Scientist: What surface of the target does the binder cover?

Colleague: A largely hydrophobic patch of helices and strands, edged with polar residues, on a surface antigen from Povalibacter. The binder is a nanobody. All structures here are modeled, so every effect on binding is a prediction rather than a measurement.

Scientist: I number both chains sequentially, without an antibody scheme.

The target is: MNTRVLLSALAMSTVLLSSGASAAGLGFLKNSPLYYFTQADMKLMNEAARAVLDAPEPHGQREWKNPKTGYSGKVESLGNFRSADGETCRKLKLWNQAKGIESESVFPVCKTEKGDWQLASGKELTKV

The starting nanobody, our first reference, is: EVQLVESGGGLVQAGGSLRLSCAASGSIFDSVLMRWYRQAPGKQRELVASILLFDLTSYVDSVKGRFTISRDNAENTLYLQMNSLKPEDTAVYYCWDKKYKDPDKSYWGQGTQVTVSS

Modelled complex:
């Protein structure tokens, strides 16, 4: 049995999750757990994301679960980053599941002087 | 099926402010991406601002720091606050919505005119 074939299969699983909010990213909706999310699921996910963004910890995380739907997810900050303009930034990793489907997306975000987080797709970010 | 109706446009002097509203006929809770576009006479429609999941926003460079996109899910309304307006901001402004439960469709409003005099 050729062991190289098994390693190739493992490498395929990470390609689908690299695009967050780009124009190409909207295609992910057809195979996304978000397709099944109710208003309550969306609220739980959004609250977890805000909690991670607002926390001082550079590697904060939050899990959420809706007991009515059985859907769940996890939000994780991948550390603090700095943009070329000196902005404080983070990369949010979201994992979600519904109906036996799961997805993972990464959202680069930077904090404005007013304290709001903005999407930073396309910016060069340097780990701090 | 969603209908979007923009309002709040008008005539304003340079340096002034306007707040645009986009009222949706149904819930916007499941809107994965909402946007404002604008189209000046003789030009292509261009993206102005986007609001994504978790209220993450983005803006075209020409409006950064002057325009603010926001949404109110309780009122099913998208907003564009426009400050420090310039004659170059003169255009018809359009609301746009993409729902995650209807991934093959997007929805457009009919537009509202913004005119900035020098």
């Amino acid at each position: 049995m050729n062991t190289r074939v098994l390693l190739s299969a493992l490498a395929m699983s990470t390609v689908l999750l690299s695009s967050g909010a780009s124009a190409a990213g909207l295609g992910f909706l057809k195979n996304s757990p978000l397709y099944y999310f109710t208003q309550a699921d969306m609220k739980l996910m959004n609250e977890a994301a805000r909690a991670v963004l607002d926390a001082p910890e550079p590697h904060g995380q939050r899990e959420w679960k809706n007991p009515k739907t059985g859907y769940s997810g996890k939000v994780e900050s991948l550390g603090n980053f700095r943009s070329a303009d000196g902005e404080t930034c983070r990369k949010l990793k979201l994992w979600n599941q519904a109906k036996g489907i799961e997805s993972e997306s990464v959202f680069p975000v930077c904090k404005t002087e007013k304290g709001d987080w903005q999407l930073a797709s396309g910016k060069e970010l340097t780990k701090v | 099926e969603v209908q979007l109706v923009e309002s709040g446009g008008g005539l304003v002097q340079a340096g002034g402010s306007l707040r645009l509203s986009c009222a949706a006929s149904g819930s916007i809770f499941d809107s994965v991406l909402m946007r404002w576009y604008r189209q000046a006479p003789g030009k292509q429609r261009e993206l102005v601002a986007s609001i994504l999941l978790f209220d993450l926003t983005s803006y075209v460079d020409s409006v950064k720091g002057r325009f603010t996109i926001s949404r109110d899910n309780a009122e099913n309304t998208l907003y564009l606050q426009m400050n420090s307006l310039k004659p170059e901001d003169t255009a018809v402004y359009y609301c746009w919505d993409k729902k995650y439960k209807d991934p093959d469709k997007s929805y457009w409003g009919q537009g509202t005119q913004v005119t900035v005099s020098s």

The first step is Lys101→Phe in the binder's CDR3, where the lysine hydrogen-bonds to the backbone of target Phe37. What happens?

Colleague: It underperforms badly in silico, and the model cannot place the binder reliably. A phenyl ring donates no hydrogen bond, so losing that link may be the cause.

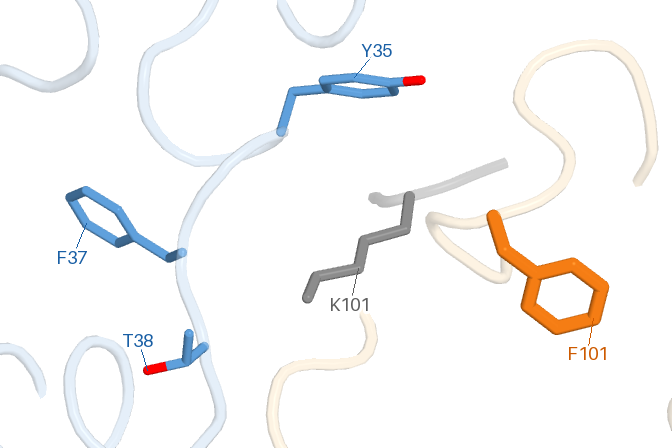
Lys101→Phe laid onto the reference pose near Tyr35, Phe37 and Thr38, with the old side chain gray, the new one orange and target residues blue. Only one of the repeated predictions is pictured each time, with dashes for its possible hydrogen bonds; the discussion ignores those that don't recur across predictions.

Scientist: What if Lys101→Phe comes with a CDR2 mutation, as Tyr59→Asp/Lys101→Phe? The tyrosine rests against target Gln118.

Colleague: The pair is predicted to be very damaging, again with no trustworthy pose. Since Lys101→Phe does that alone, we learn little about Asp59.

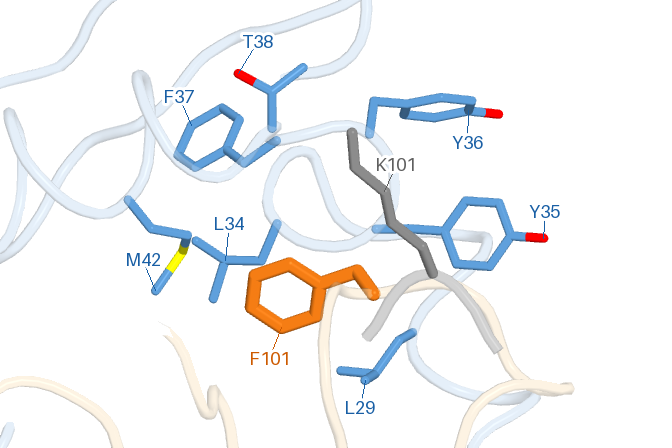
Lys101→Phe with target residues including Leu34, Tyr35, Phe37 and Met42.

Scientist: How about Phe54→Ser in CDR2? That ring sits among target Met45, Asn46, Ala49, Leu94 and Phe107.

Colleague: By the model, it is far less likely to bind, and its placement is uncertain. The ring bridges a helix and neighboring strands, and a small, polar serine probably leaves that greasy hollow empty.

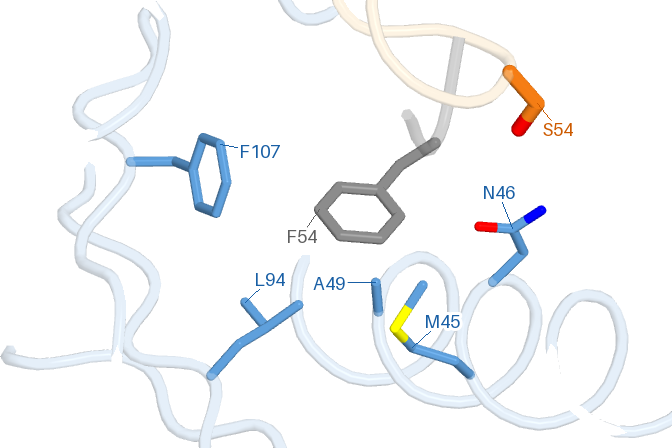
Phe54→Ser laid onto the reference pose, beside target Met45, Asn46, Ala49, Leu94 and Phe107.

Scientist: Next is Tyr59→Asp/Lys98→Val. Tyr59 lies against target Gln118, while Lys98 in CDR3 only grazes target Leu26.

Colleague: This outperforms the start in silico and becomes the reference. Val98 nestles against target Ala23 and Leu26, and Asp59 hardly reaches Gln118. The pose shifts, bringing binder Leu33 onto target Leu16 and adding hydrogen bonds from binder Ser27 and Arg35 to target Gln39 and the Ser18 backbone, respectively. Valine plausibly suits its nonpolar neighbors better than charged lysine, but neither mutation can take sole credit.

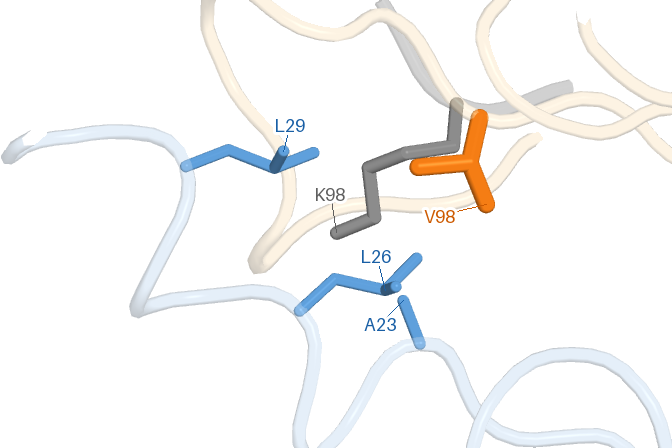
Lys98→Val near target Ala23, Leu26 and Leu29.

Scientist: And Leu56→Tyr, in CDR2? The leucine contacts Phe107 and Val109 on a target strand.

Colleague: Expect a much weaker binder. No dependable pose emerges, so I can only infer that tyrosine is too long or too polar for the leucine's niche.

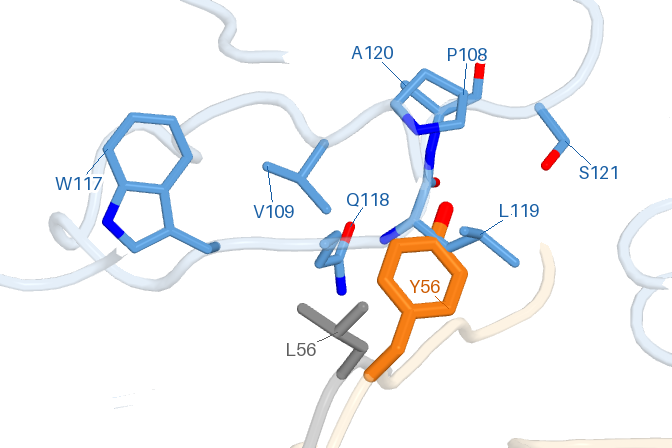
Leu56→Tyr laid onto the reference pose, near target Val109, Trp117, Gln118 and Leu119.

Scientist: What about Trp96→Ser in CDR3, where the tryptophan lies against target Ser22 and Ala23?

Colleague: That is predicted to be damaging. Serine makes no lasting contact, and binder Leu33 and Val98 lose their hold on target Leu16 and Leu26. The broad ring probably helps seat this whole stretch of the target.

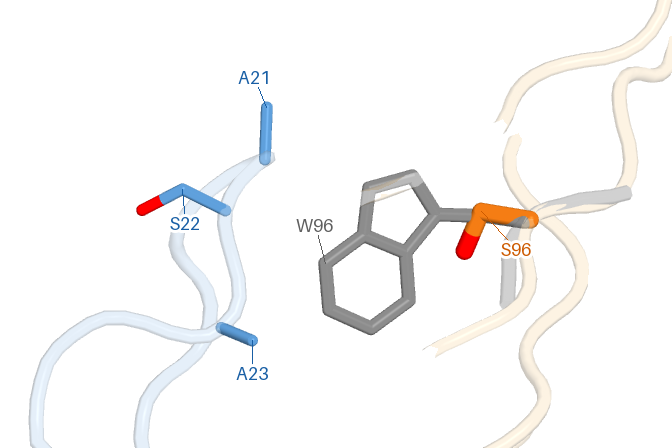
Trp96→Ser beside target Ala21, Ser22 and Ala23.

Scientist: Now Tyr100→Arg, also in CDR3. The tyrosine touches target Leu34, Tyr35, Phe37 and Met42, and hydrogen-bonds to the Phe37 backbone.

Colleague: The model finds it more likely to bind, so it becomes the reference. Arginine hydrogen-bonds to the backbones of both Leu34 and Phe37 while still lying against Leu34 and Met42. Elsewhere, binder Leu53 gains target Met45, and binder Phe54 gains target Leu92. Arginine's donor-rich tip likely suits the exposed carbonyls where the helix ends, while its stem supplies nonpolar contact.

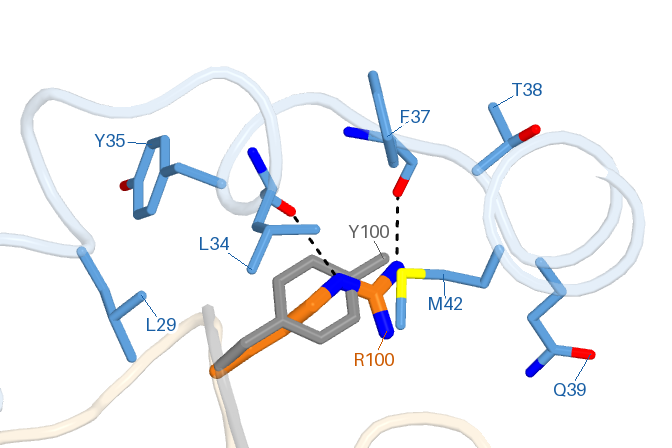
Tyr100→Arg among target Leu34, Tyr35, Phe37 and Met42.

Scientist: Its neighbor Lys99 has no persistent contact with the target. What does Lys99→Phe do?

Colleague: It is predicted to be advantageous and is carried forward. Phenylalanine makes no stable contact either. Binder Trp96 gains a hydrogen bond to the target's Ala21 backbone, while binder Arg35 loses one to the Val15 backbone. The contacts don't explain the gain, though an effect on CDR3's shape is possible.

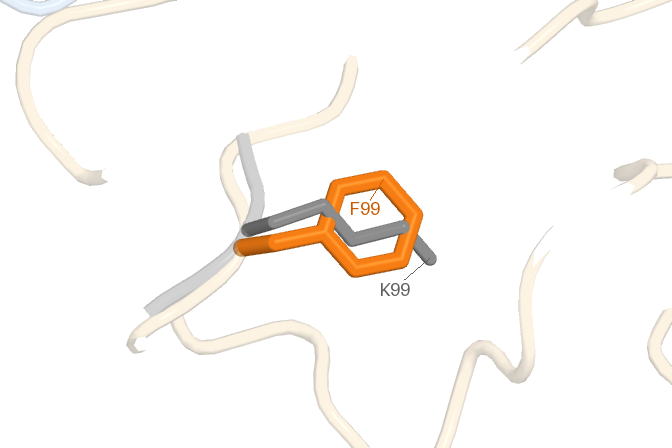
Lys99→Phe, with no target residue close enough to be drawn.

Scientist: What of Val98→Tyr? The valine sits against target Ala23 and Leu26.

Colleague: It underperforms the reference by a wide margin in silico. Yet tyrosine keeps both neighbors, adds target Leu29 and hydrogen-bonds to the Leu26 backbone. Other contacts rearrange: binder Pro103 trades target Leu26 for Tyr35, and binder Leu56 trades target Gln118 and Leu119 for Trp117. The ring may be wedging the surfaces out of register, so more local contact need not mean a better fit.

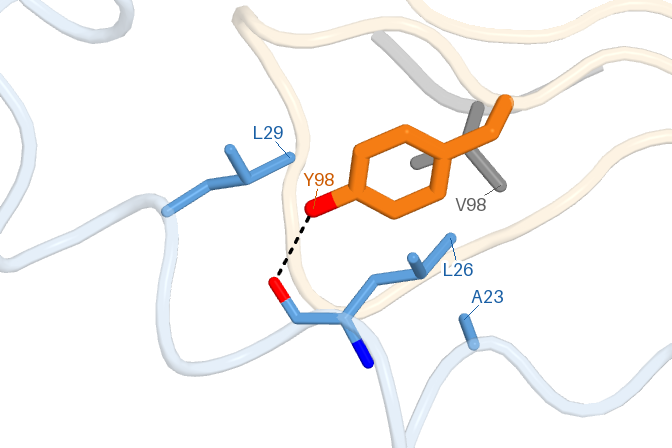
Val98→Tyr beside target Ala23, Leu26 and Leu29.

Scientist: Consider Phe54→Leu/Asp104→Asn. Phe54 now touches target Asn46, Ala49, Leu92, Leu94 and Phe107, with its backbone hydrogen-bonded to Asn46 and Arg50. Asp104, in CDR3, forms a salt bridge with target Lys30.

Colleague: That is expected to be a far weaker binder. Leucine touches Met45, Asn46, Ala49 and Leu94, but misses Leu92 and Phe107 and loses the backbone bonds. Neutral asparagine merely brushes Lys30 and its surroundings. A less well filled hollow and a lost charge pair could both contribute, and this step cannot separate them.

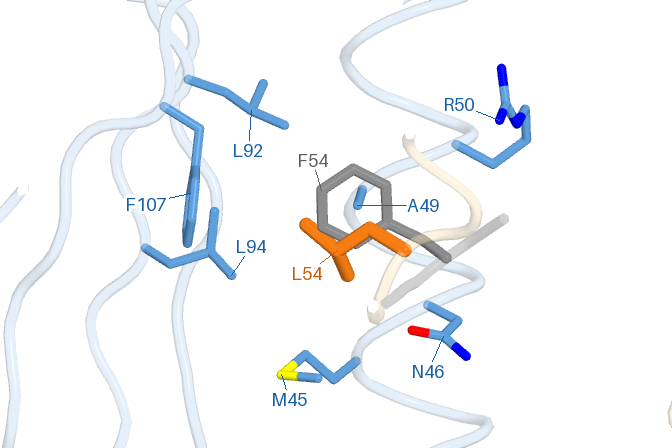
Phe54→Leu among target Asn46, Ala49, Arg50, Leu92, Leu94 and Phe107.

Scientist: Thr57, in CDR2, makes a backbone-to-backbone hydrogen bond with target Leu119. How does Thr57→Gly fare?

Colleague: It is predicted to be severely damaging. The binder adopts a different pose, with glycine just skimming target Gln118 and Leu119. Glycine has the same bonding atoms but is very flexible, whereas branched threonine favors an extended chain. The side chain probably holds the backbone ready to pair.

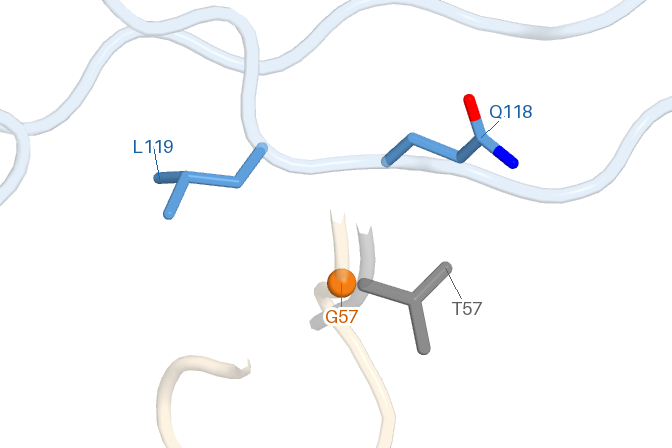
Thr57→Gly beside target Gln118 and Leu119.

Scientist: And Phe54→Leu/Asp59→Ala? Phe54 occupies its hollow as before, and Asp59 scarcely meets target Gln118.

Colleague: This underperforms in silico. Leucine retains target Asn46, Ala49 and Leu94 but again loses Leu92, Phe107 and the backbone bonds, while alanine has no regular partner. Binder Leu53 also leaves target Met45. I suspect leucine underfills the hollow, although it never appears as a lone mutation.

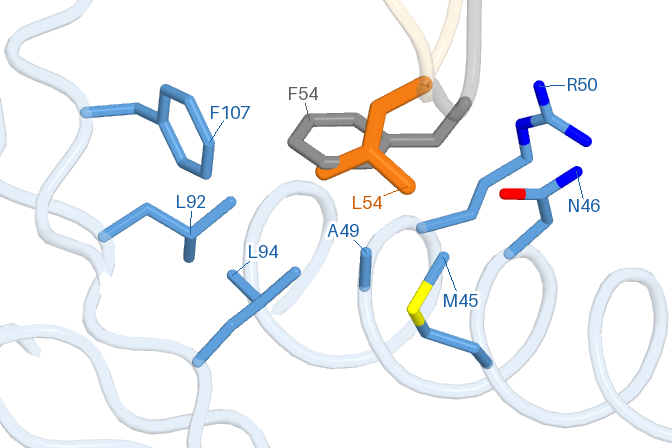
Phe54→Leu with target Met45, Asn46, Ala49, Arg50, Leu92, Leu94 and Phe107.

Scientist: Then there is Asp55→Gly/Asp59→Tyr, both in CDR2. The aspartates make only glancing contact, with target Arg50 and Gln118 respectively.

Colleague: It is much less likely to bind, by the model. The restored tyrosine rests on Gln118, but glycine makes no consistent contact. Binder Leu53, Phe54 and Leu56 lose target Met45, Leu92 and Gln118, in that order. Glycine may loosen the loop, or tyrosine may disfavor this pose; either could be responsible.

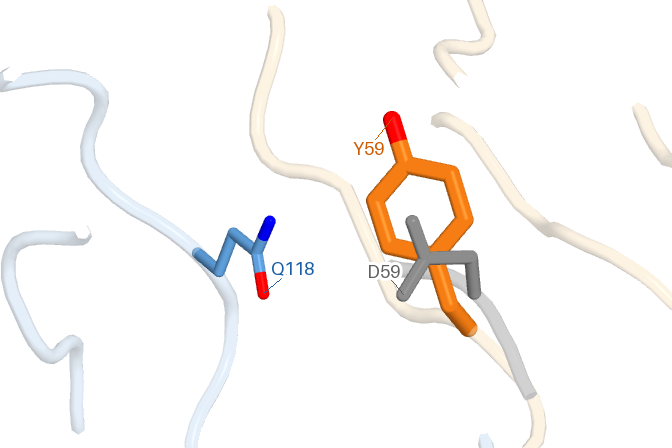
Asp59→Tyr next to target Gln118.

Scientist: What about Phe29→Trp/Arg100→Met? Phe29, in CDR1, lies along target Gln39, Met42 and Lys43. Arg100 touches Met42 and bonds to the Leu34 and Phe37 backbones.

Colleague: The prediction is a weaker binder. Tryptophan keeps Gln39 and Lys43, and methionine settles against target Leu29, Leu34 and Tyr35, but neither holds Met42. Methionine also cannot donate arginine's hydrogen bonds. That is a plausible cost, though the bulkier tryptophan may share the blame.

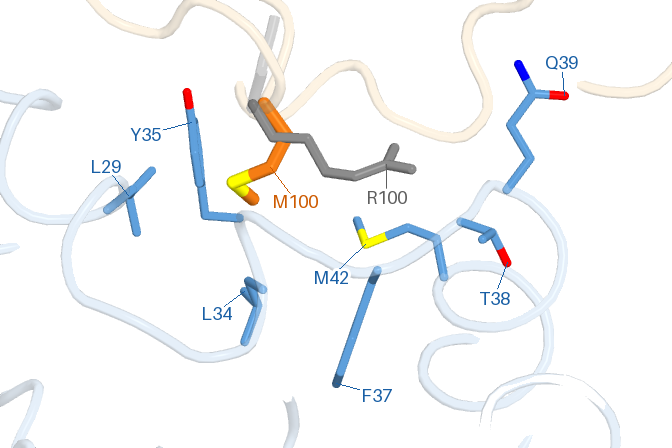
Arg100→Met among target Leu29, Leu34, Tyr35, Phe37 and Met42.

Scientist: Ser58, in CDR2, lightly brushes target Leu119. Does Ser58→Asn change anything?

Colleague: Yes, it is predicted to be damaging. Asparagine brushes Leu119 just as lightly, so the contacts offer no explanation.

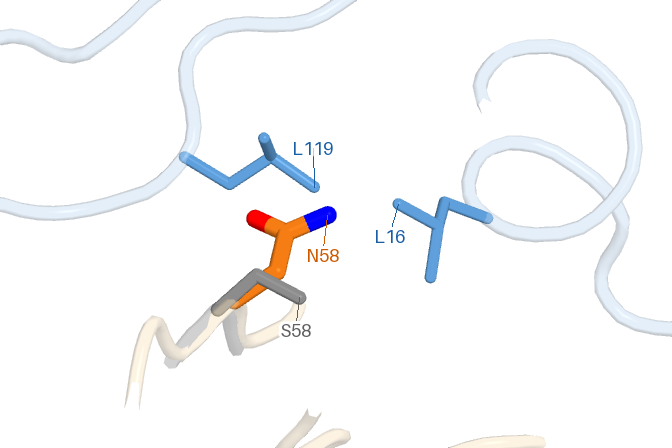
Ser58→Asn near target Leu16 and Leu119.

Scientist: And Val98→Phe, replacing the valine against target Ala23 and Leu26?

Colleague: It underperforms heavily in silico. The ring keeps those contacts and reaches target Leu29, while binder Pro103 loses both Leu26 and Leu29. Tyrosine displaced that proline from Leu26 too, which suggests the trouble is ring bulk rather than the hydroxyl.

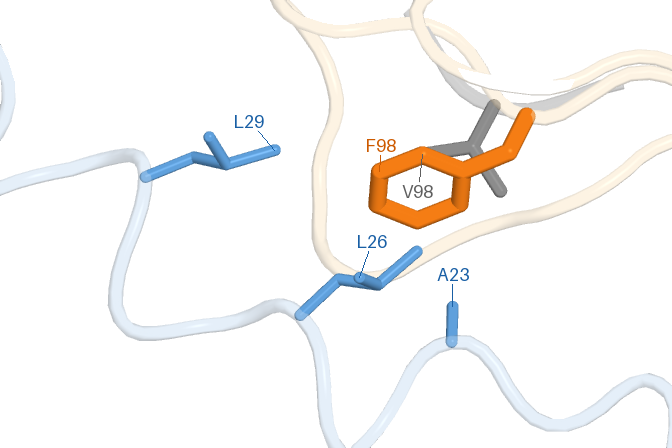
Val98→Phe beside target Ala23, Leu26 and Leu29.

Scientist: Which design comes out best overall?

Colleague: The one carrying Tyr59→Asp/Lys98→Val/Lys99→Phe/Tyr100→Arg. It is expected to be a much stronger binder than the start, and its interface is modeled with confidence.

Its sequence is: EVQLVESGGGLVQAGGSLRLSCAASGSIFDSVLMRWYRQAPGKQRELVASILLFDLTSDVDSVKGRFTISRDNAENTLYLQMNSLKPEDTAVYYCWDVFRKDPDKSYWGQGTQVTVSS

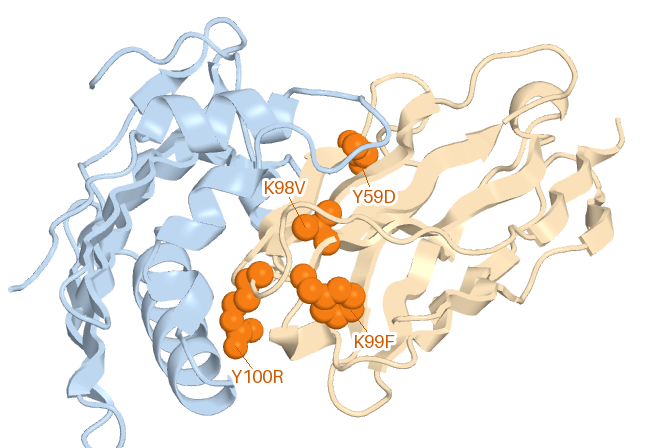
The final complex, with the target pale blue, the binder pale orange and side chains that differ from the start as orange spheres.

Scientist: So what does this target want from a binder?

Colleague: The predictions favor nonpolar side chains sized to their sites. In CDR2, that means Phe54 in the hollow lined by target Ala49, Leu92, Leu94 and Phe107, and Leu56 against target Phe107 and Val109. In CDR3, it means a broad Trp96 at target Ala21 and a compact Val98 at target Ala23 and Leu26, leaving room for binder Pro103. In CDR1, Phe29 covers target Met42.

They also favor polar anchors: binder Thr57 pairing with the backbone of target Leu119, Arg100 donating hydrogen bonds to the backbone of target Leu34 and Phe37, and probably Asp104 opposite target Lys30. Binder Lys101, Phe99 and Ser58 are preferred over the alternatives seen, despite little direct contact in the final model.

The predictions argue against aromatic rings at binder position 98, tyrosine at 56, phenylalanine at 101, smaller side chains at 54 or 96, and glycine at 57.